The target is an HMG box domain-containing protein from the fungus Rhizophagus, possibly represented here by a single domain. The site is a set of helices and adjoining loops, rich in lysine and arginine, with a few acidic and hydrophobic side chains among them.

Target sequence: MNIGQEVQMLQQEVANGPPLFPPPHTNAVELSEKFKRKDTRAKKKIDCHMLLHYFIRNQAQQEYRKCVINKVVRELWKTTTRNNKLAYNNLCNQINSIINQ

Starting antibody Fv: VH: EVQLVESGGGLVQPGGSLRLSCAASGFTLGDYIMNWVRQAPGKGLEWVSWIKTKSGKKYYADSVKGRFTISRDNAKNSLSLQMNSLRDEDTAVYYCARDDERFPYVDFDVWGQGTTVTVSS VL: DIQMTQSPSSVSASVGDRVTITCRASQGIDDLLAWYQQKPGKAPKFLIYAASKLESGVPSRFSGSGSGTDFTLTISSLQPEDFATYYCLQAYNNSPTFGGGTKVEIK

Predicted complex (target, then binder):
Amino acid sequence: MNIGQEVQMLQQEVANGPPLFPPPHTNAVELSEKFKRKDTRAKKKIDCHMLLHYFIRNQAQQEYRKCVINKVVRELWKTTTRNNKLAYNNLCNQINSIINQ
Amino acid sequence: EVQLVESGGGLVQPGGSLRLSCAASGFTLGDYIMNWVRQAPGKGLEWVSWIKTKSGKKYYADSVKGRFTISRDNAKNSLSLQMNSLRDEDTAVYYCARDDERFPYVDFDVWGQGTTVTVSS
Amino acid sequence: DIQMTQSPSSVSASVGDRVTITCRASQGIDDLLAWYQQKPGKAPKFLIYAASKLESGVPSRFSGSGSGTDFTLTISSLQPEDFATYYCLQAYNNSPTFGGGTKVEIK
């Protein structure tokens, strides 16, 4: 399956699946546990694209390539509302506050 | 401590077979996309194979398709590379490396020290 | 497969020099390009992800740019510890490929 066909498959899955806007999970403590690294080195801050990527990957019924998920993330982010972007930004800030303690 | 340790390298004749192993510690190997990367003497890095987490699908560079098989044993927390029909050009240091699936970009963040395979008459 | 053409194959430079290394992909790969540093006898060290984002602990003299097919790694002021070989890696599809490498030698 080429990348274009895989993107179309994921786009249809996302359109028919649970909503991604507003964020489907909002418990920052629980989400921070998904992004903690066991080696304890300070790592990359989570941005909104990474969080949306995580939710899509978590809801997906099959494994998709990272580039495919990224393309869908970028299209969804481009077309969503300012309020939805704000909700993701606020959640990312909360998660990062917990991870970087 | 997160660590990868390769083993099983050695001298083998053309046409022969060899199995490499990579032992993981400090993390669950099955939660990561696991890779083999090789480097021929004096040459650059060449990606060889990876195994995906969810699907367990296996992918190979064209140079090794049909001859090499990647596999993992979750009970032993280890990765393997079965190499058949070996050729002179397969001579290299073989590294295992992990890709952290939590990030949307490829991130080979942990590498082993490598094991050397020499294919020679 | 996506081919990565890396240039130059080697460069000889003095401490303090600006060094520029390029990678060209045979097709568009968005920003799914990483840069690695490798010193002799060692495994590669991760420097840059997403074409331009520095990994934690990487000195700020390193920077990456580009998207699509043309990518650049820049060392703004070369230090003695930067003697190494540098590789780009694309992971756009299920067959990641490295560039051929650029050996940076300190004069």
């Amino acid at each position: 399956m080429n990348i274009g066909q895989e993107v179309q498959m994921l786009q249809q899955e996302v359109a028919n699946g649970p909503p991604l806007f507003p964020p489907p999970h909002t418990n920052a403590v629980e989400l921070s546990e998904k992004f903690k690294r066991k080696d304890t080195r300070a790592k990359k801050k989570i941005d909104c694209h990474m969080l949306l990527h995580y939710f899509i990957r978590n809801q997906a019924q099959q494994e998709y390539r990272k580039c495919v998920i990224n393309k869908v993330v970028r299209e969804l982010w481009k077309t969503t509302t300012r309020n939805n972007k704000l909700a993701y930004n606020n959640l990312c800030n909360q998660i990062n506050s917990i991870i970087n303690q | 401590e997160v660590q990868l340790v390769e083993s099983g390298g050695g001298l083998v004749q053309p046409g022969g077979s060899l199995r490499l192993s990579c032992a993981a510690s400090g993390f669950t190997l099955g939660d990561y996309i696991m890779n083999w990367v090789r480097q021929a003497p004096g040459k650059g890095l060449e990606w060889v194979s990876w195994i995906k987490t969810k699907s367990g699908k296996k992918y190979y560079a064209d140079s090794v398709k049909g001859r090499f098989t990647i596999s993992r044993d979750n009970a032993k927390n280890s990765l393997s590379l079965q190499m058949n029909s070996l050729r002179d050009e397969d001579t290299a240091v073989y590294y295992c490396a992990r890709d952290d699936e939590r990030f949307p970009y490829v991130d080979f963040d942990v590498w082993g020290q490598g094991t050397t395979v020499t294919v020679s008459s | 497969d996506i081919q990565m053409t890396q240039s130059p194959s080697s460069v000889s430079a003095s401490v303090g020099d600006r060094v520029t290394i390029t990678c060209r992909a045979s097709q568009g790969i968005d920003d799914l390009l990483a840069w690695y540093q490798q010193k002799p006898g060692k495994a590669p060290k991760f420097l840059i992800y997403a074409a331009s984002k520095l990994e934690s602990g990487v000195p700020s003299r390193f920077s990456g740019s580009g998207s699509g097919t043309d990518f650049t790694l820049t060392i703004s002021s070369l230090q003695p510890e930067d003697f190494a070989t540098y590789y780009c890696l694309q992971a756009y599809n299920n067959s990641p490929t490295f560039g051929g490498g650029t050996k940076v030698e300190i004069k």

The structures and binding outcomes described here are all predictions, with no measured affinities behind them. Numbering runs sequentially along each chain. Binder residues are marked VH or VL, and unmarked residues belong to the target. Each mutant was made from the best design so far, the parent, and an edit was kept only if the mutant ranked higher.

VL Y49E replaced a framework tyrosine that lay against Lys44. Predicted affinity was essentially unchanged. The glutamate formed a salt bridge with the same lysine, apparently an even trade for the lost packing.

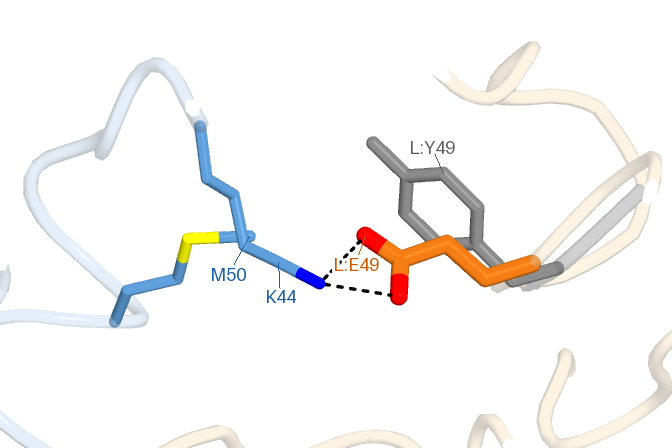
VL Y49E beside Lys44 and Met50, with the old side chain gray, the new one orange and target residues blue. Throughout, dashed lines are the polar contacts of just the one model drawn; only those that persist from model to model count as bonds in the text.

VH P104Y changed a CDR-H3 proline that rested on Met50 and His53 and made a backbone hydrogen bond to Asn70. Predicted affinity fell. The tyrosine packed against all three residues, but that hydrogen bond disappeared, as did one from VH Lys54 to the Arg57 backbone. Proline's compact, constrained ring probably holds the loop in a shape that suits this surface.

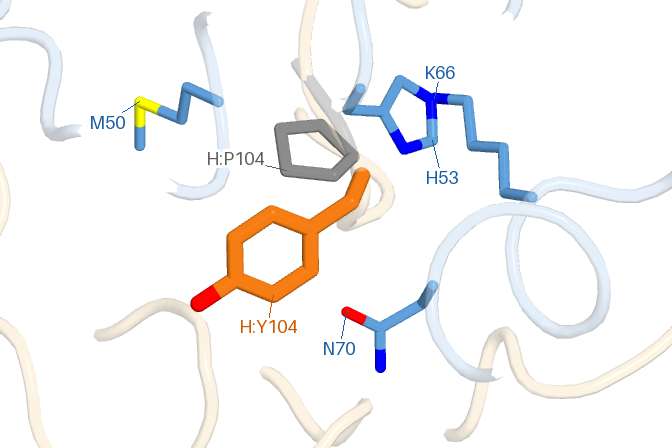
VH P104Y with Met50, His53, Lys66 and Asn70.

Next door, VH F103I replaced a phenylalanine that contacted Lys44 and Met50 while its backbone bonded to Lys66. The mutant ranked lower. Isoleucine kept those contacts, although VL Tyr92 came away from Cys67. A smaller, branched side chain may cover the patch less well than a flat ring.

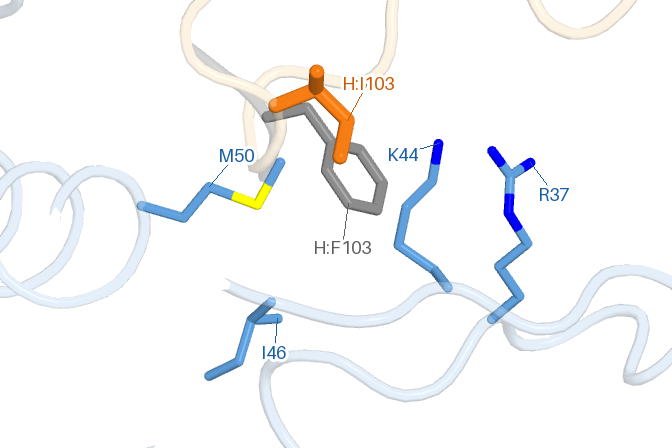
VH F103I among Arg37, Lys44, Ile46 and Met50.

In CDR-H2, VH T53Y enlarged a threonine that had no consistent contact with the target. Predicted affinity was lower. The tyrosine hydrogen-bonded to Arg57, while VH Glu101 lost its salt bridge to that arginine, so the new contact may have displaced a more useful one.

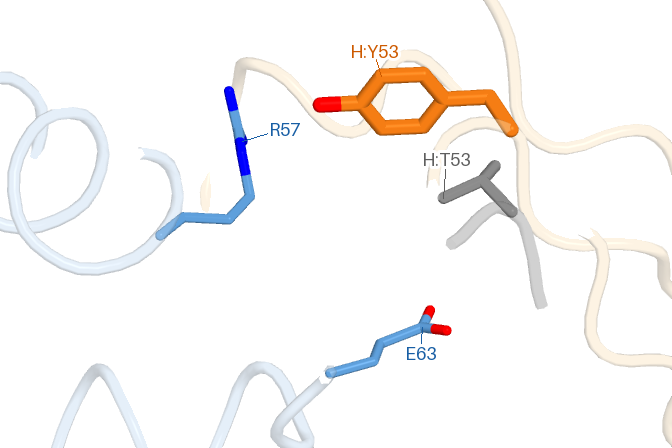
VH T53Y near Arg57 and Glu63.

VL N94Y altered a CDR-L3 asparagine that leaned on Arg65. Predicted affinity rose, and this mutant became the parent. The tyrosine packed against Asn2, Ile3, Arg65 and Cys67 and hydrogen-bonded to Glu6. VH Trp50 and VH Lys52 also settled against Arg65, and VH Phe103 against Arg37, while VH Lys54 lost its bonds to the target backbone and VH Ser55 its packing on Glu63. The long ring with its polar tip likely engaged an N-terminal patch beyond the reach of asparagine.

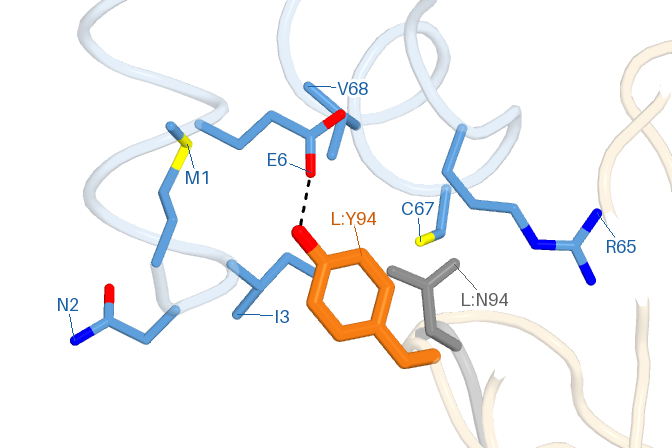
VL N94Y, with the old binder laid onto the new pose, amid Asn2, Ile3, Glu6, Arg65 and Cys67.

VH D99A removed a CDR-H3 carboxylate that was paired with Lys66. The mutant ranked about level with the parent. Alanine made no lasting contact, and the pose shifted: packing on Arg65 was lost, but the VH Glu101 backbone bonded to Arg57 and Lys66. That rearrangement may have compensated for the missing salt bridge.

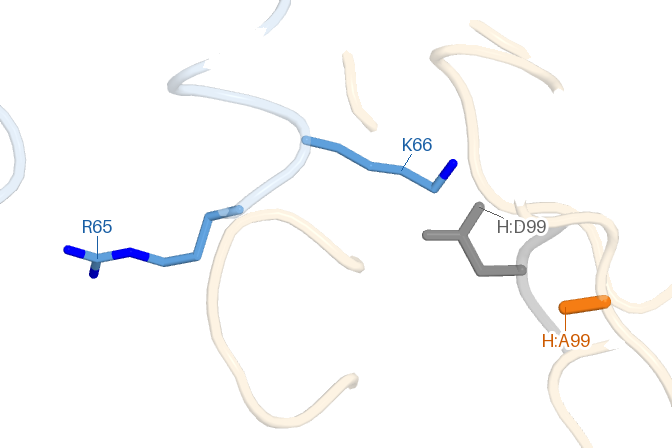
VH D99A beside Arg65 and Lys66.

VH D107Y put a ring in place of a CDR-H3 aspartate that had no stable partner on the target in this parent. The edit was expected to reduce affinity. Tyrosine lay against Lys66 and the VH Val106 backbone gained a bond to that lysine, but backbone bonds from VH Pro104 to Asn70 and VH Tyr105 to Lys66 were lost. The bulk probably disturbed the loop, and losing a negative charge near a basic surface may have added to the cost.

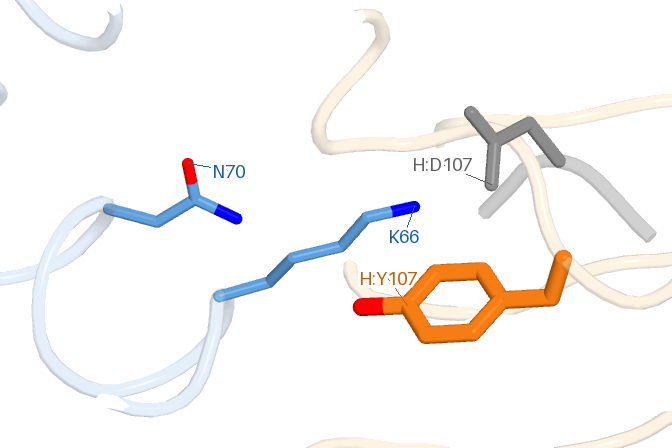
VH D107Y with Lys66 and Asn70.

VH S55R replaced a CDR-H2 serine that hydrogen-bonded to Glu63 through both backbone and side chain. Predicted affinity was higher, and the edit was carried forward. The arginine only grazed Glu63. Elsewhere, VL Tyr92 gained a backbone bond to Lys71, while VH Lys52 left Arg65 and VL Tyr49 lost a bond to the Lys45 backbone. Longer-range attraction to Glu63 is plausible, but the contacts do not clearly explain the gain.

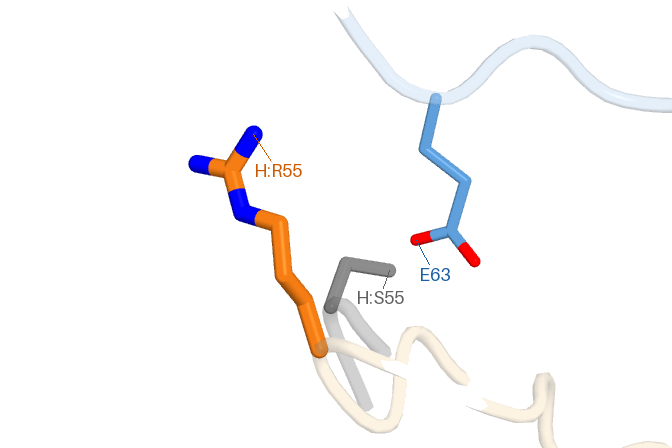
VH S55R near Glu63.

VH R102N shortened a CDR-H3 arginine that bonded to the backbone of Lys34 and Lys36. Predicted affinity fell. Asparagine held on to Lys34 and touched Tyr54, but missed Lys36, and among several changes elsewhere VH Arg98 lost its salt bridge to Asp39. Spanning both backbone sites probably takes arginine's reach and multiple donors.

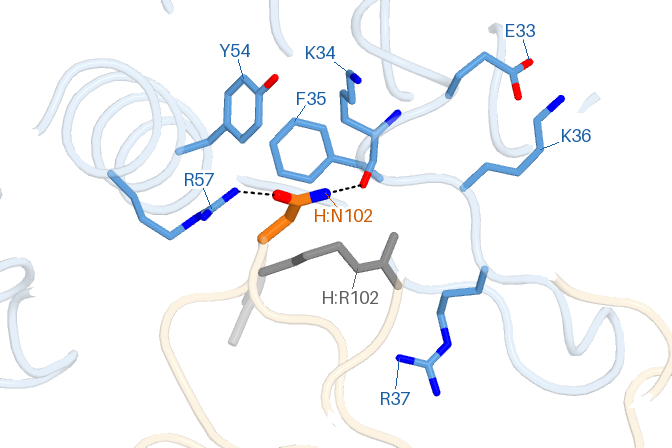
VH R102N alongside Lys34, Phe35, Lys36 and Tyr54.

VH D107N neutralized an aspartate that by now formed a salt bridge with Lys44. This mutant ranked lower. The asparagine merely brushed Lys44 and Lys66, and VH Arg98 ended up near the similarly charged Arg37. Since the amide is almost the same size as the acid, charge seems to matter here, consistent with the tyrosine result.

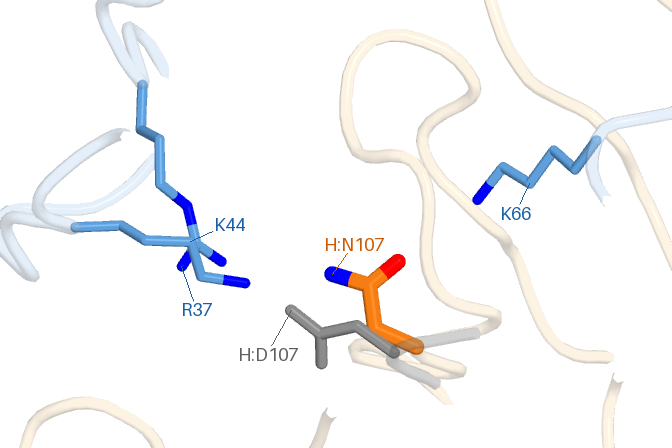
VH D107N with Arg37, Lys44 and Lys66.

In CDR-L1, VL D31M replaced an aspartate paired with Arg74. Predicted affinity was lower. Methionine found no firm contact. VL Asp30 took up a salt bridge with Arg74, and VH Glu101 one with Arg57, but these apparently did not make up for the original pair.

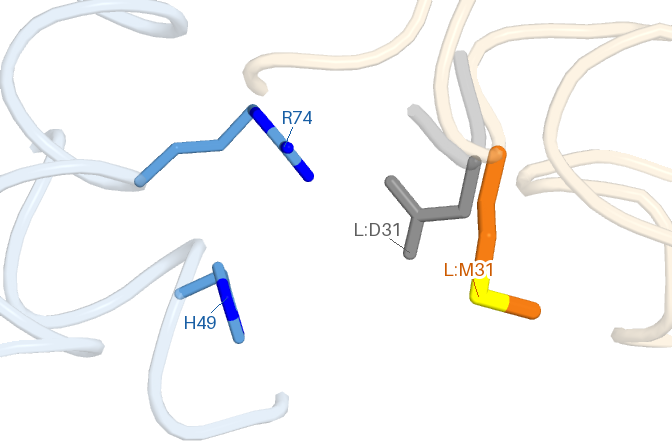
VL D31M near His49 and Arg74.

VL D31E lengthened the same partner of Arg74 while retaining its charge. The edit was expected to reduce affinity. Glutamate still bridged to Arg74, joined by VL Asp30, yet VL Leu32 lost its packing on that arginine. As in the methionine mutant, VL Asn93 left Ile3. Together, the two mutants suggest that aspartate's short reach matters and charge alone is insufficient.

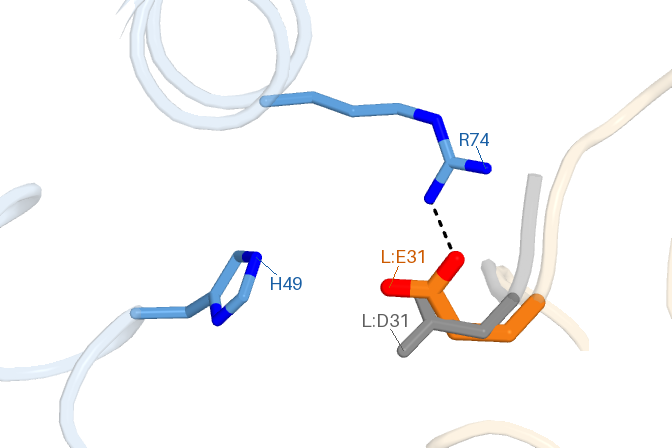
VL D31E near His49 and Arg74.

VL Y92D exchanged a CDR-L3 tyrosine that lay along Lys71 and hydrogen-bonded to it through side chain and backbone. Predicted affinity fell. Aspartate lost those contacts and only skimmed Ile3 and Cys67, while VL Leu32 separated from Arg74. An acid might seem a natural partner for lysine, but this one was probably too short to replace a ring resting on the lysine's aliphatic stem.

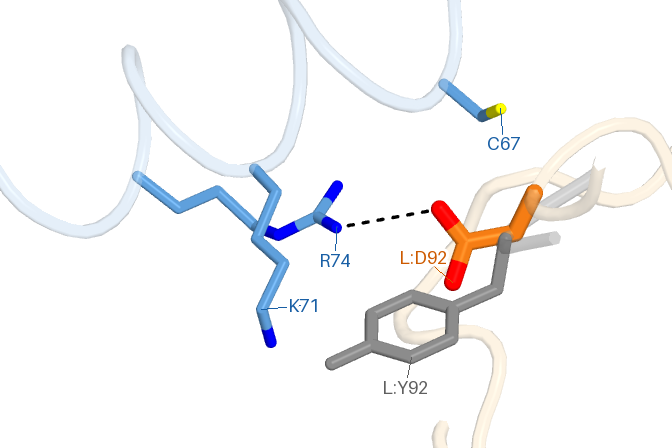
VL Y92D with Cys67, Lys71 and Arg74.

VH E101Q took the charge off a CDR-H3 glutamate that sat close to another acid, Glu63. Predicted affinity fell sharply. The glutamine made a backbone bond to Arg57, and VH Lys52 traded its salt bridge with Glu63 for a bond to that residue's backbone. VH Glu101 had paired with Arg57 in several other models, so its attraction to the basic surroundings may outweigh the local repulsion. The contacts do not fully account for so large a drop.

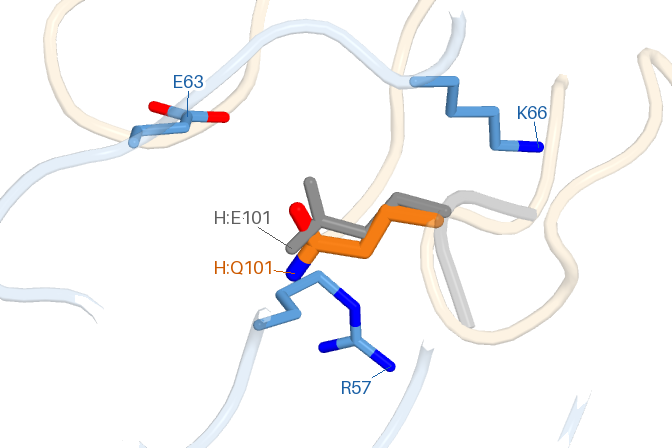
VH E101Q among Arg57, Glu63 and Lys66.

VH T53H replaced a threonine that now made glancing contact with Glu63. Predicted affinity held steady. Histidine was just as peripheral and no other contacts changed, which presumably left little to gain or lose.

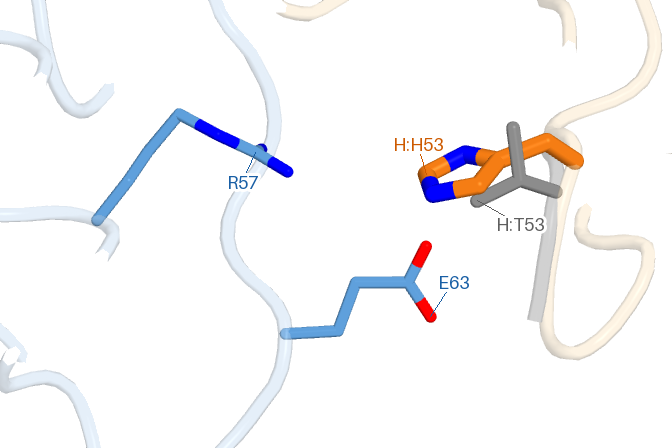
VH T53H near Arg57 and Glu63.

VH D99E added a methylene to the aspartate that bridged to Lys66. The mutant ranked higher and became the parent. Glutamate made the same salt bridge, with no contacts changing elsewhere. Its extra reach may allow better geometry, which would fit with aspartate having offered no clear advantage over alanine.

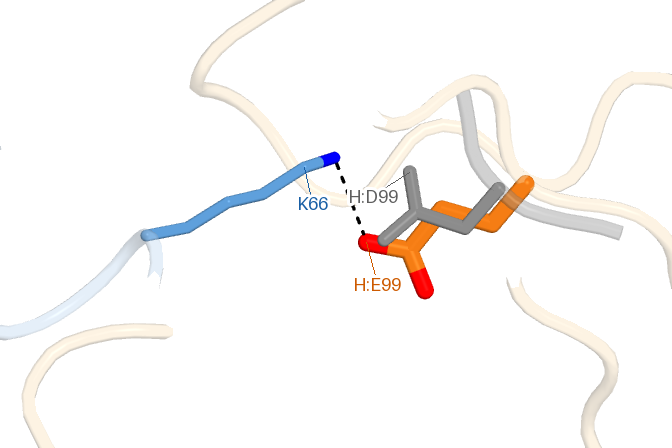
VH D99E beside Lys66.

VH K54R changed a CDR-H2 lysine that no longer had a persistent contact with the target. Predicted affinity was about the same, so the parent stayed. Arginine packed against Glu63 and formed a salt bridge with it, perhaps adding little because VH Lys52 already paired with that acid.

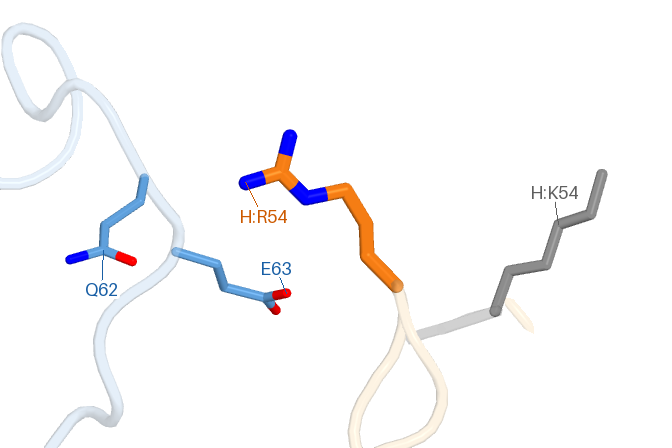
VH K54R, with the old binder laid onto the new pose, beside Gln62 and Glu63.

The best design combined VH S55R/D99E with VL N94Y. It ranked far higher than the starting Fv, and its interface was predicted with confidence.

Final sequence: VH: EVQLVESGGGLVQPGGSLRLSCAASGFTLGDYIMNWVRQAPGKGLEWVSWIKTKRGKKYYADSVKGRFTISRDNAKNSLSLQMNSLRDEDTAVYYCAREDERFPYVDFDVWGQGTTVTVSS VL: DIQMTQSPSSVSASVGDRVTITCRASQGIDDLLAWYQQKPGKAPKFLIYAASKLESGVPSRFSGSGSGTDFTLTISSLQPEDFATYYCLQAYNYSPTFGGGTKVEIK

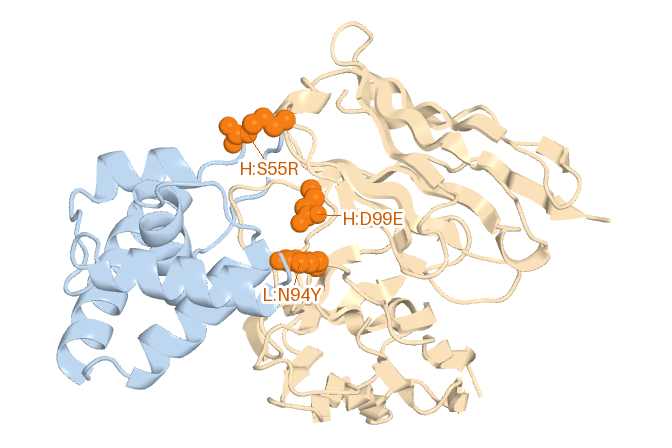
The whole final complex, with the target pale blue, the binder pale orange and side chains that differ from the start as orange spheres.

The predictions favor a binder that meets this basic surface with well-placed acids: glutamate at VH 99 for Lys66, aspartate at VH 107 for Arg37 and Lys44, aspartate at VL 31 for Arg74, and especially glutamate at VH 101, despite its proximity to Glu63. At the center, they favor VH Arg102 for the backbone of Lys34 and Lys36, an aromatic ring at VH 103 against Phe35, Arg37 and Lys44, and proline at VH 104 on Met50 and His53. In CDR-L3, tyrosines are preferred at VL 92, along Lys71, and at VL 94, between the target's N-terminus and Arg65. Arginine is favored over serine at VH 55, for reasons that remain unclear.

The same predictions argue against neutralizing VH Glu101, VH Asp107 or VL Asp31, lengthening VL Asp31, or putting tyrosine at VH 53, 104 or 107. They also give no support to adding acids indiscriminately, since exchanging a well-packed tyrosine for a carboxylate was neutral at best, even next to a lysine.